# Side-chain changes in a minibinder against an anti-sigma factor antagonist

The binder covers a mostly helical surface of the anti-sigma factor antagonist from Candidatus Marinimicrobia. This surface combines a cluster of serines, a nonpolar patch of leucine and alanine, and several positively charged side chains. The binder is a 63-residue minibinder that lays two helices across it. All structures and effects on binding described here are inferred by computation, not observed in experiments.

Target sequence: MKYSHDQVGDTLIFRIEEHRLHTALSVEVKEKLDELLQNKEVKNLLFNLSMVKSIDSSGLSSLLFGRRLIADREGKCLIINPQPKVTSLMRIARLDTVFIIHDDEGSALKSL

Starting binder sequence: SEEQRRETERIVRAYLRLVIQVLSNALRELRAGEKSAAEIVRQAADKIGDLTDAYVEVLEKVQ

Folding the sequences together gives this model.
């Protein structure tokens, strides 16, 4: 899958550079998160979804998986720049109170 | 309250719709034959677990 990541302090930024966060990609996301979060210094997780146009139940599960791993460390999981279709699906799914949304990585990093 | 009851029902319905989608996708994978049956079942259970954890949290906040 196309993705990038950076670490700023104890915050891992995970950027999904694909348009569809569906079944196959969600498995790869979980595998990469497991690998990257072996670093116990990471306390917060930012998902940059600016390129993601579509998400299904598997995609949602992969975001919730990452959120749970970070919650176990008493940290925060933030969603960056989700497209309107993605935020609408989160609202329809009644998960809009679960996901903390920011417009860009800079504002998200400042909120931490 | 009546507002709490209606919101609870909406949340449970949303959860169940996503679980149904997970199961439907698993059945489609089984027919395609590109994954082992054990892998399909485990991945479906993991996805349902991720959804369940989140929705239980949401439901507890309504109560």
């Amino acid at each position: 899958m196309k993705y990038s990541h950076d670490q700023v302090g104890d915050t891992l930024i995970f950027r999904i550079e694909e348009h569809r966060l569906h079944t196959a990609l969600s498995v790869e996301v979980k595998e990469k998160l497991d690998e990257l979060l072996q670093n116990k210094e990471v306390k917060n997780l930012l998902f940059n979804l600016s390129m993601v146009k579509s998400i299904d139940s598997s995609g949602l599960s992969s975001l919730l998986f990452g959120r749970r791993l970070i919650a176990d460390r008493e940290g925060k999981c933030l969603i960056i720049n989700p497209q309107p279709k993605v935020t609408s699906l989160m609202r329809i799914a009644r998960l809009d109170t679960v996901f903390i949304i920011h417009d860009d990585e800079g504002s998200a990093l400042k909120s931490l | 309250s009546e507002e709490q009851r209606r919101e609870t029902e909406r949340i449970v319905r949303a959860y169940l719709r996503l679980v149904i989608q997970v199961l439907s996708n698993a059945l489609r994978e089984l027919r395609a034959g590109e994954k082992s049956a054990a892998e399909i079942v485990r991945q479906a259970a993991d996805k349902i677990g991720d959804l369940t954890d989140a929705y239980v949290e949401v439901l507890e906040k309504v109560q």

Each variant is made from, and compared with, the parent sequence, meaning the best design up to that point. Changes always refer to binder positions.

## 1. E57A

E57A gives a poorer predicted binder and is not kept. In the parent sequence, Glu57 on binder helix 2 forms a salt bridge with target Arg67. Alanine is short and uncharged, and it makes no lasting contact with the target, so the lost charge pair is the likely cost.

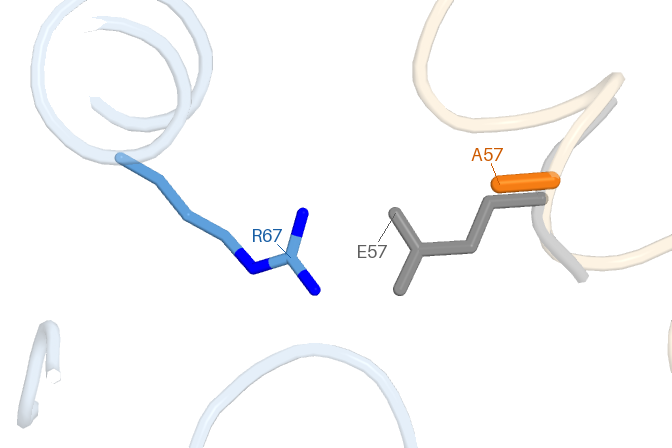
E57A is shown beside target Arg67, with the old side chain in gray, the new one in orange and the target in blue. Only one of the repeated predictions is pictured each time, with dashes for its possible hydrogen bonds; the text follows the consensus of the predictions, so the two can differ.

## 2. Q43L

With Q43L, predicted affinity is essentially unchanged, and the parent sequence stands. Gln43 on binder helix 2 only grazes target Val27. Leucine could in principle pair with that nonpolar side chain, but it finds no stable contact on the target.

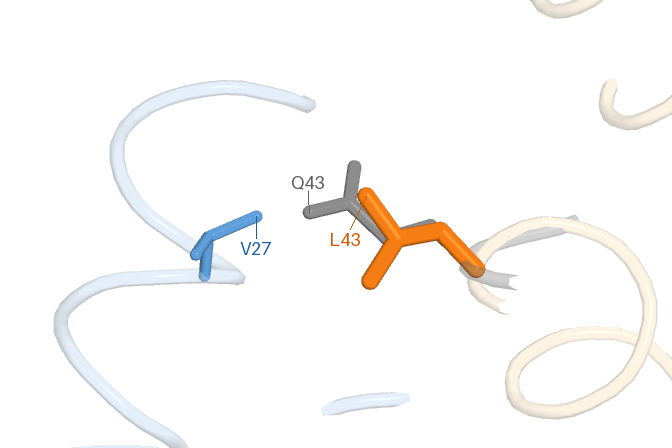
Q43L is shown with target Val27.

## 3. L18G+Q43K

The L18G+Q43K variant is far less likely to bind, by the model, and is discarded. Leu18 on binder helix 1 normally rests against target Ser57 and Leu60, whereas binder Gln43 is peripheral. The variant cannot be placed reliably on the target, so its contacts are unknown. Glycine removes the nonpolar side chain and tends to destabilize helices, which makes L18G the more plausible cause, although the pair does not isolate it.

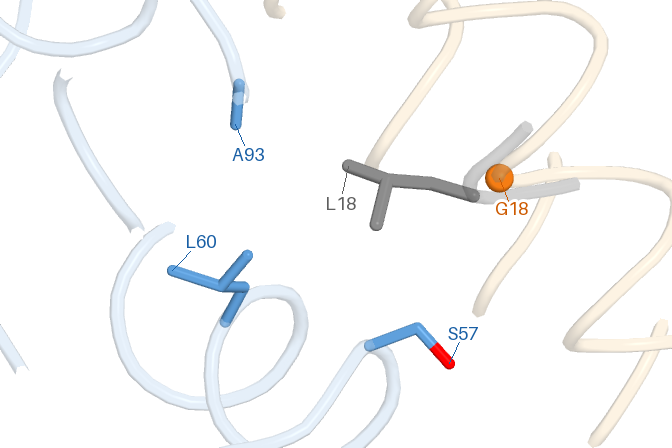
L18G is shown with target Ser57, Leu60 and Ala93, with the variant overlaid on the pose of the parent sequence.

## 4. I11M+N25L

Predicted affinity falls with I11M+N25L, and neither change is retained. Both lie on binder helix 1. Methionine lies against target Arg94 as isoleucine does, and leucine, like asparagine, only skirts target Thr23, Asp56, Ser57 and Ser58.

Elsewhere, binder Asp50 gains a hydrogen bond to target Ser61 but loses its packing against target Phe65, and binder Leu18 loses target Leu60. The reduced packing, or a leucine in polar surroundings, may account for the decline.

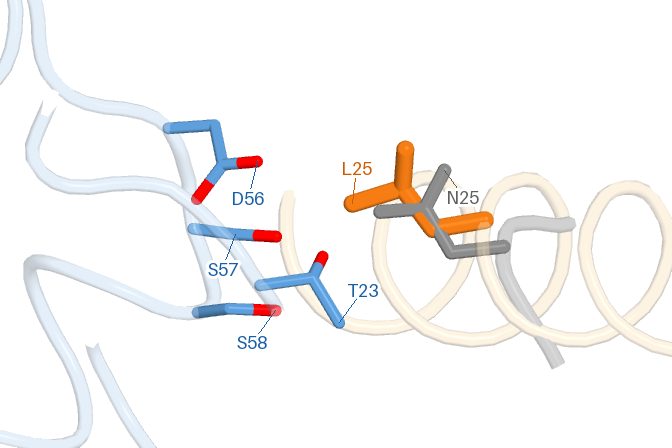
N25L is shown with target Thr23, Asp56, Ser57 and Ser58.

## 5. D50E+L51R

D50E+L51R produces a much poorer predicted binder and is dropped. In the parent sequence, Asp50 on binder helix 2 forms salt bridges with target Lys30 and Arg68 and sits against target Ser61 and Phe65. Its neighbor Leu51 lightly contacts target Ser57 and Leu64.

No dependable bound arrangement emerges for the variant. Glutamate keeps the charge but extends it farther from the helix, while arginine brings bulk and positive charge near a target leucine. Either could disrupt the fit.

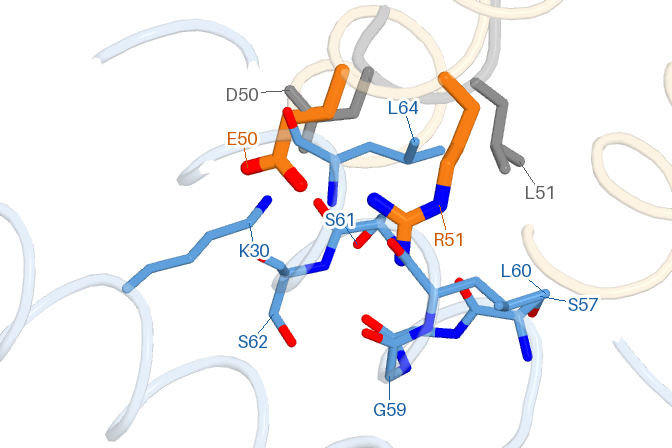
D50E+L51R is overlaid on the pose of the parent sequence, among target residues including Lys30, Ser57, Leu60, Ser61 and Leu64.

## 6. N25T

N25T leaves the design about as likely to bind, by the model, so Asn25 stays. The asparagine on binder helix 1 sits at the fringe of target Thr23, Asp56, Ser57 and Ser58. Threonine, which is polar but carries a methyl group, settles against target Thr23, and this added contact brings no evident advantage.

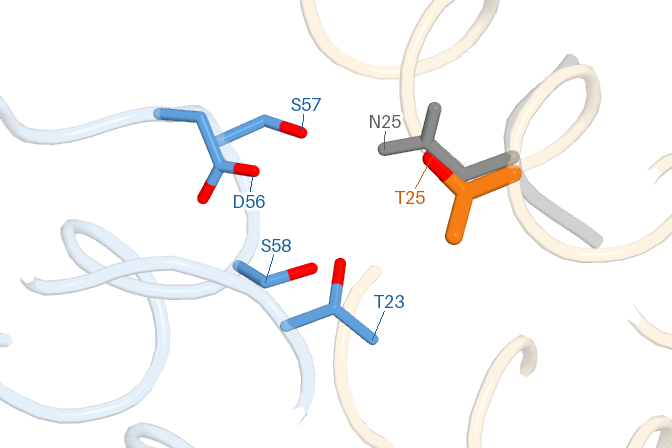
N25T is shown with target Thr23, Asp56, Ser57 and Ser58.

## 7. Q21E

Predicted affinity rises with Q21E, and this variant becomes the parent sequence. Gln21 on binder helix 1 lies against target Ser57 and hydrogen-bonds to its backbone and side chain. Glutamate has nearly the same shape and preserves these interactions, while placing a negative charge near target Asp56.

Neighboring like charges are normally unfavorable, so the contacts alone do not explain the gain. One possibility is that a carboxylate accepts hydrogen bonds from the serine strongly enough to outweigh the repulsion.

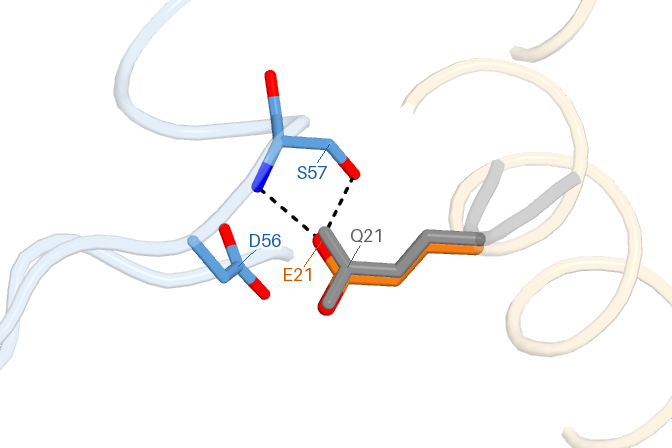
Q21E is shown with target Asp56 and Ser57.

## 8. D46W+E57Q

The modelled interface deteriorates sharply with D46W+E57Q, and the parent sequence is retained. On binder helix 2, Asp46 has only marginal contact with target Lys30, and the much larger tryptophan engages it no further. At binder position 57, the salt bridge to target Arg67 becomes a hydrogen bond from neutral glutamine.

Both changes remove negative charge facing basic target residues. That reading agrees with E57A, but the share due to the tryptophan is unresolved.

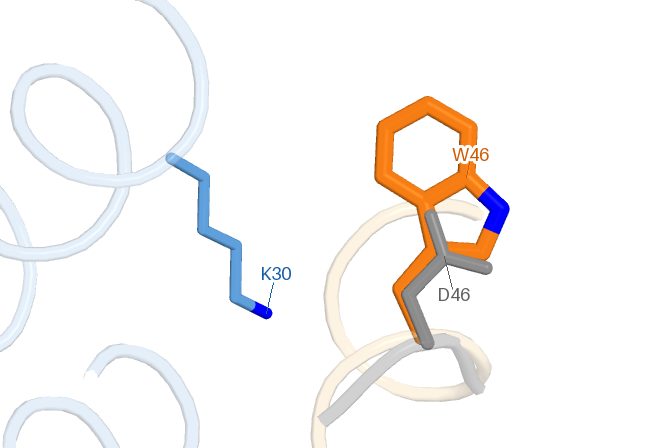
D46W is shown with target Lys30.

## 9. E21R

E21R makes the design far less likely to bind, by the model, and Glu21 remains. Arginine removes the like-charge pairing with target Asp56 but forms no salt bridge in its place. It also gives up the hydrogen bonds to target Ser57, which it now scarcely reaches. An arginine side chain donates hydrogen bonds, whereas glutamine and glutamate can accept them, so this site appears to call for an acceptor of suitable length.

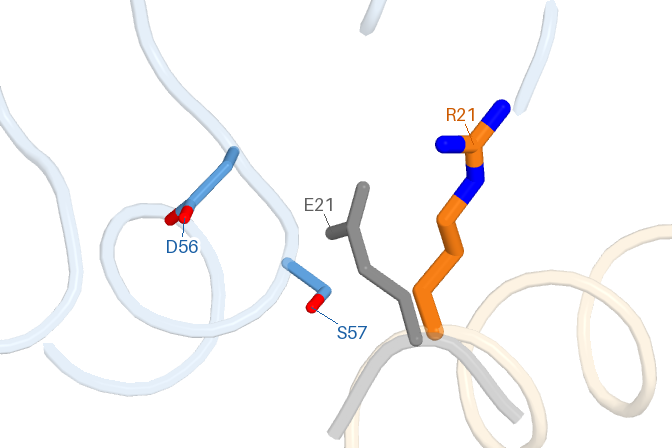
E21R is shown with target Asp56 and Ser57.

## 10. V22Y+Q43F

The V22Y+Q43F variant is a poorer predicted binder and is set aside. Val22 on binder helix 1 hardly reaches target Ser57, whereas tyrosine presses against it and hydrogen-bonds to its backbone. Binder Phe43 finds no steady partner.

Binder Asp50 gains packing against target Leu64 and Arg68, binder Lys61 bonds to the backbone of target Thr97, and binder Glu21 is no longer close to target Asp56. However, binder Leu18 loses its hold on target Ser57 and Leu60. The bulky tyrosine, one helical turn away, may displace it at a cost that the new contacts do not repay, though neither change is tested alone.

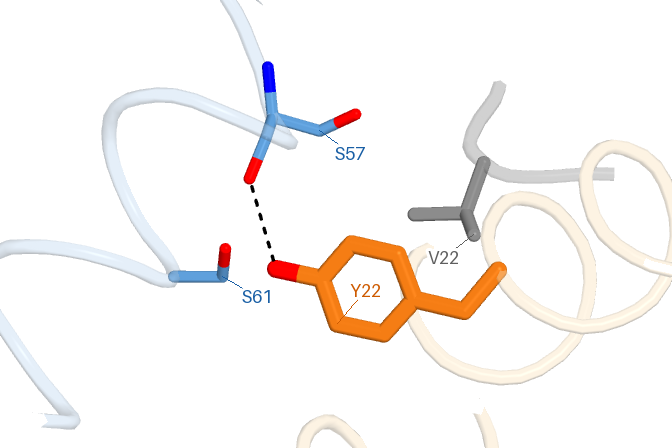
V22Y is shown with target Ser57 and Ser61.

## 11. R10I+Q43A

Predicted affinity holds roughly level with R10I+Q43A, which is not adopted. Arg10 on binder helix 1 lies against target Arg94 despite their shared positive charge, and isoleucine keeps that packing without the charge. Binder Ala43 loses the faint contact with target Val27, while binder Asp50 gains a hydrogen bond to target Ser61. Unless the changes offset each other, the adjacent arginines seem to cost little.

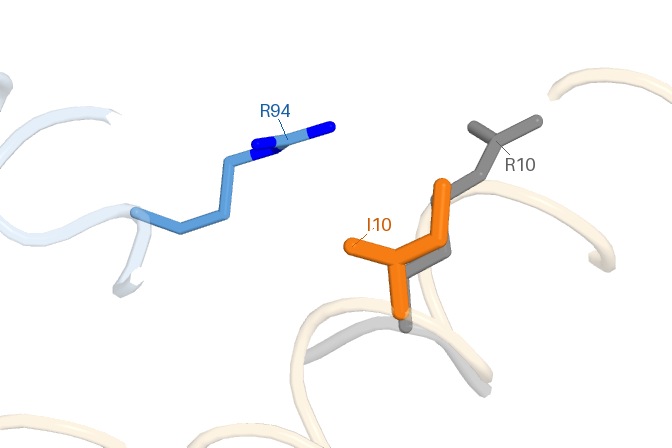
R10I is shown with target Arg94.

## 12. E7M+L18E

With E7M+L18E, predicted affinity falls steeply, and both helix 1 changes are rejected. Binder Glu7 forms a salt bridge with target Arg94 in the parent sequence, and binder Leu18 covers target Ser57 and Leu60. The variant has no trustworthy position on the target.

Methionine cannot form the salt bridge, and glutamate would put a charge against a nonpolar patch. The result resembles that of L18G+Q43K and suggests that Leu18 matters, although a second change accompanies its replacement each time.

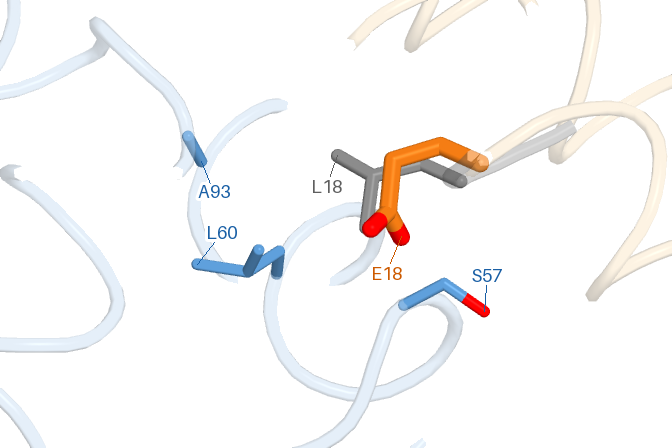
L18E is shown with target Ser57, Leu60 and Ala93, with the variant superimposed on the pose of the parent sequence.

## 13. E21Q+Y55H

E21Q+Y55H is about as good a predicted binder as the parent sequence, which stays in place. Binder Gln21 maintains the hydrogen bonds to target Ser57 without a charge near target Asp56. On binder helix 2, His55 reproduces the tyrosine's hydrogen bond to the backbone of target Ala93 and its packing against target Leu95.

New contacts join binder Ala14, Leu18 and Asp50 to target Arg94, Ala93 and Ser61, respectively. Since E21Q reverses an earlier gain, the level result may conceal opposing effects.

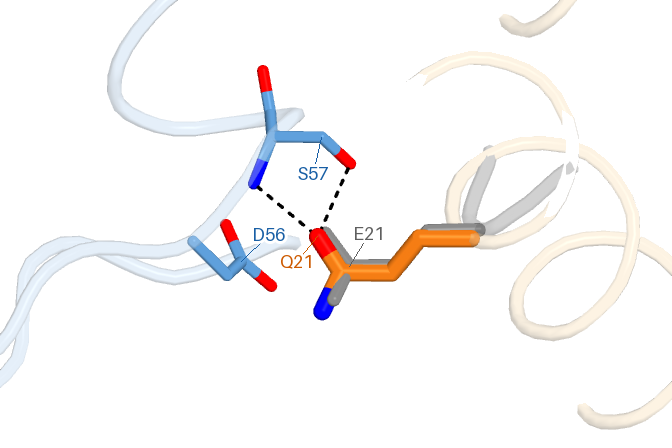
E21Q is shown with target Asp56 and Ser57.

## 14. Y55H

The modelled interface improves with Y55H alone, and the change joins Q21E in the parent sequence. Histidine again preserves the backbone hydrogen bond to target Ala93 and the contact with target Leu95. Binder Ala14 now meets target Arg94, binder Leu18 extends to target Ala93, and binder Asp50 hydrogen-bonds to target Ser61.

The smaller ring may let both helices seat more closely while doing the same local job. The result also suggests that E21Q cancels this benefit in the preceding variant.

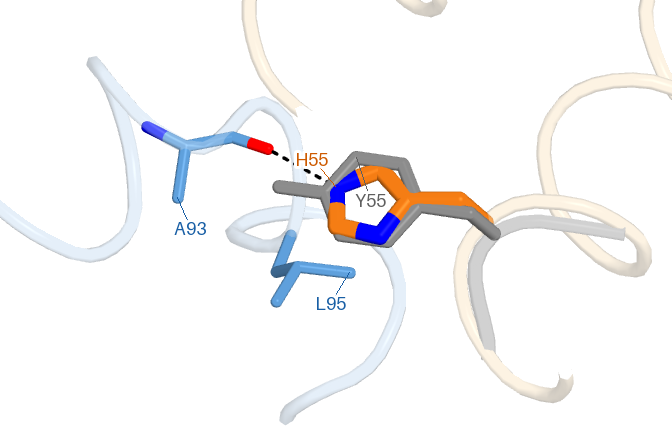
Y55H is shown with target Ala93 and Leu95.

## 15. V58A

V58A yields a poorer predicted binder and is not carried forward. Val58 on binder helix 2 brushes target Arg94, Leu95, Thr97 and Val98. Alanine no longer reaches Leu95, and a new hydrogen bond from binder Lys61 to the backbone of target Thr97 does not compensate. Even light nonpolar coverage appears useful here.

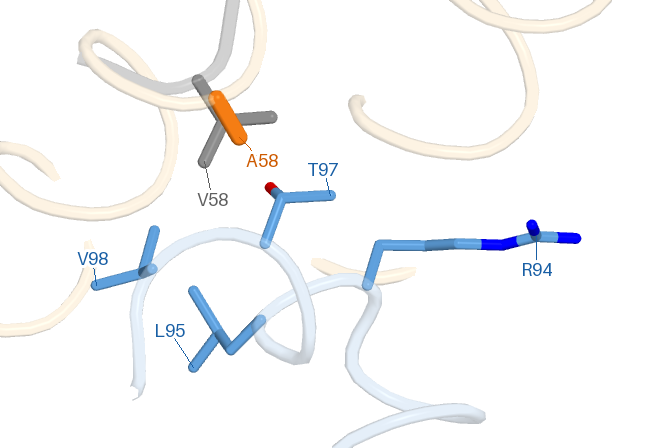
V58A is shown with target Arg94, Leu95, Thr97 and Val98.

## 16. V58L

The V58L variant is less likely to bind, by the model, so the binder keeps its valine. Leucine makes firmer contact with target Arg94 and Val98, but binder Ile11 loses its packing against that arginine. The larger side chain may gain its contacts at the expense of helix 1. Together with V58A, this points to a space best matched by valine's intermediate size.

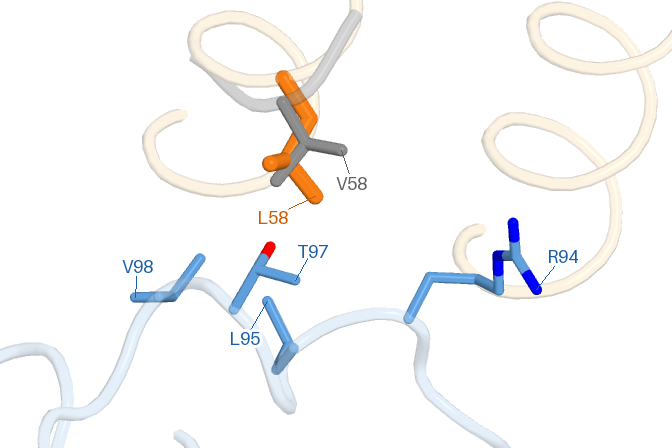
V58L is shown with target Arg94, Leu95, Thr97 and Val98.

## 17. D46G+K47H

D46G+K47H is a better predicted binder, and both helix 2 changes enter the parent sequence. Binder Lys47 hydrogen-bonds to target Ser58 and lies against Ser58 and Ser61. Histidine retains that packing, adds target Lys30, and shifts its hydrogen bonding to Lys30 and Ser61. Binder Gly46, like the aspartate before it, has only glancing contact. Elsewhere, binder Asn25 gains a hydrogen bond to target Asp56, and binder Gln43 closes onto target Val27.

A largely neutral ring that can donate and accept hydrogen bonds plausibly suits the surroundings of target Lys30 better than another lysine does. Glycine may also make room, so the credit belongs to the pair.

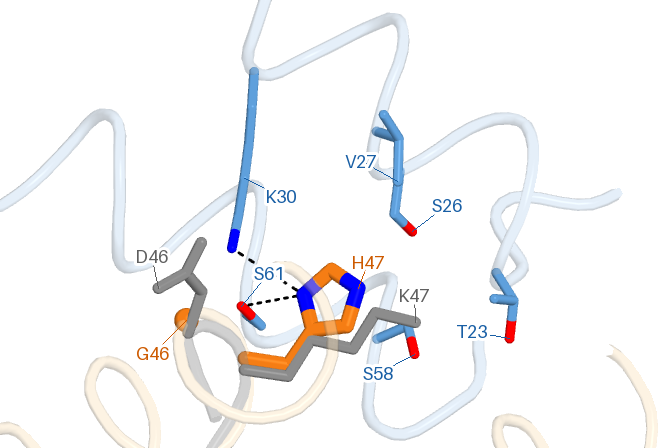
D46G+K47H is shown with target Thr23, Ser26, Val27, Lys30, Ser58 and Ser61.

## 18. H47K+V58L

With H47K+V58L, the modelled interface deteriorates, and the parent sequence is unchanged. Binder Lys47 recovers its hydrogen bond to target Ser58 but forfeits those that histidine makes with target Lys30 and Ser61. The bond between binder Asn25 and target Asp56 also disappears, while binder Leu58 again rests against target Arg94 and Val98. These losses fit a useful role for His47, but V58L is unfavorable by itself in an earlier parent sequence, so the histidine's contribution is not isolated.

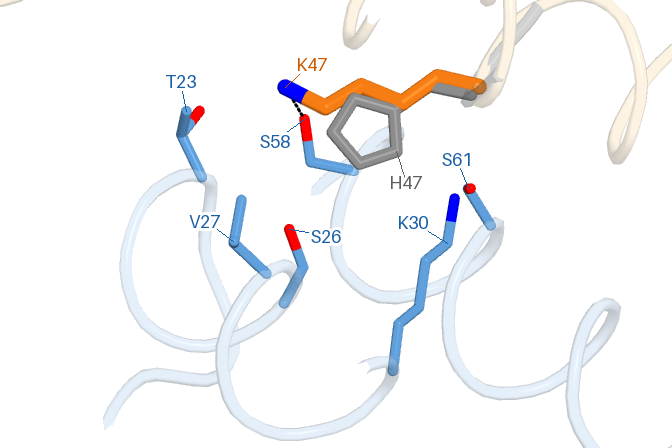
H47K is shown with target Thr23, Ser26, Val27, Lys30, Ser58 and Ser61.

## Final design and target preferences

The best design is variant 17, which carries Q21E+D46G+K47H+Y55H. It is a far better predicted binder than the starting sequence, and its interface is modelled with confidence.

Final binder sequence: SEEQRRETERIVRAYLRLVIEVLSNALRELRAGEKSAAEIVRQAAGHIGDLTDAHVEVLEKVQ

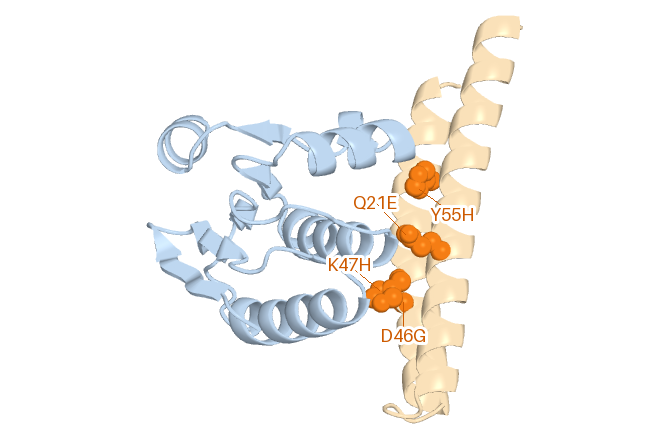
The whole final complex is shown with the target in pale blue, the binder in pale orange and the side chains that differ from the start as orange spheres.

On binder helix 1, the predictions favor a nonpolar Leu18 against target Ser57, Leu60 and Ala93, and a hydrogen-bond acceptor at position 21, preferably glutamate, for target Ser57. Binder Glu7, Arg10, Ile11 and Ala14 surround target Arg94, while the polar Asn25 bonds to target Thr23 and Asp56.

On binder helix 2, they favor acidic side chains at positions 50, 53 and 57, facing target Lys30, Arg67 and Arg68, with the most direct evidence for Glu57. They also favor histidine at 55, valine at 58, and histidine at 47 together with glycine at 46. The small binder Ala54 rests against target Leu64 but is untested.

The changes to avoid, by the model, are removal of the charge at binder position 57, arginine at 21, and alanine or leucine at 58. Paired changes also argue against replacing Leu18, crowding it from position 22, or disturbing Asp50 and Leu51 together. Overall, the predictions favor compact side chains that preserve the existing hydrogen bonds and packing over larger ones that add a local contact while displacing another.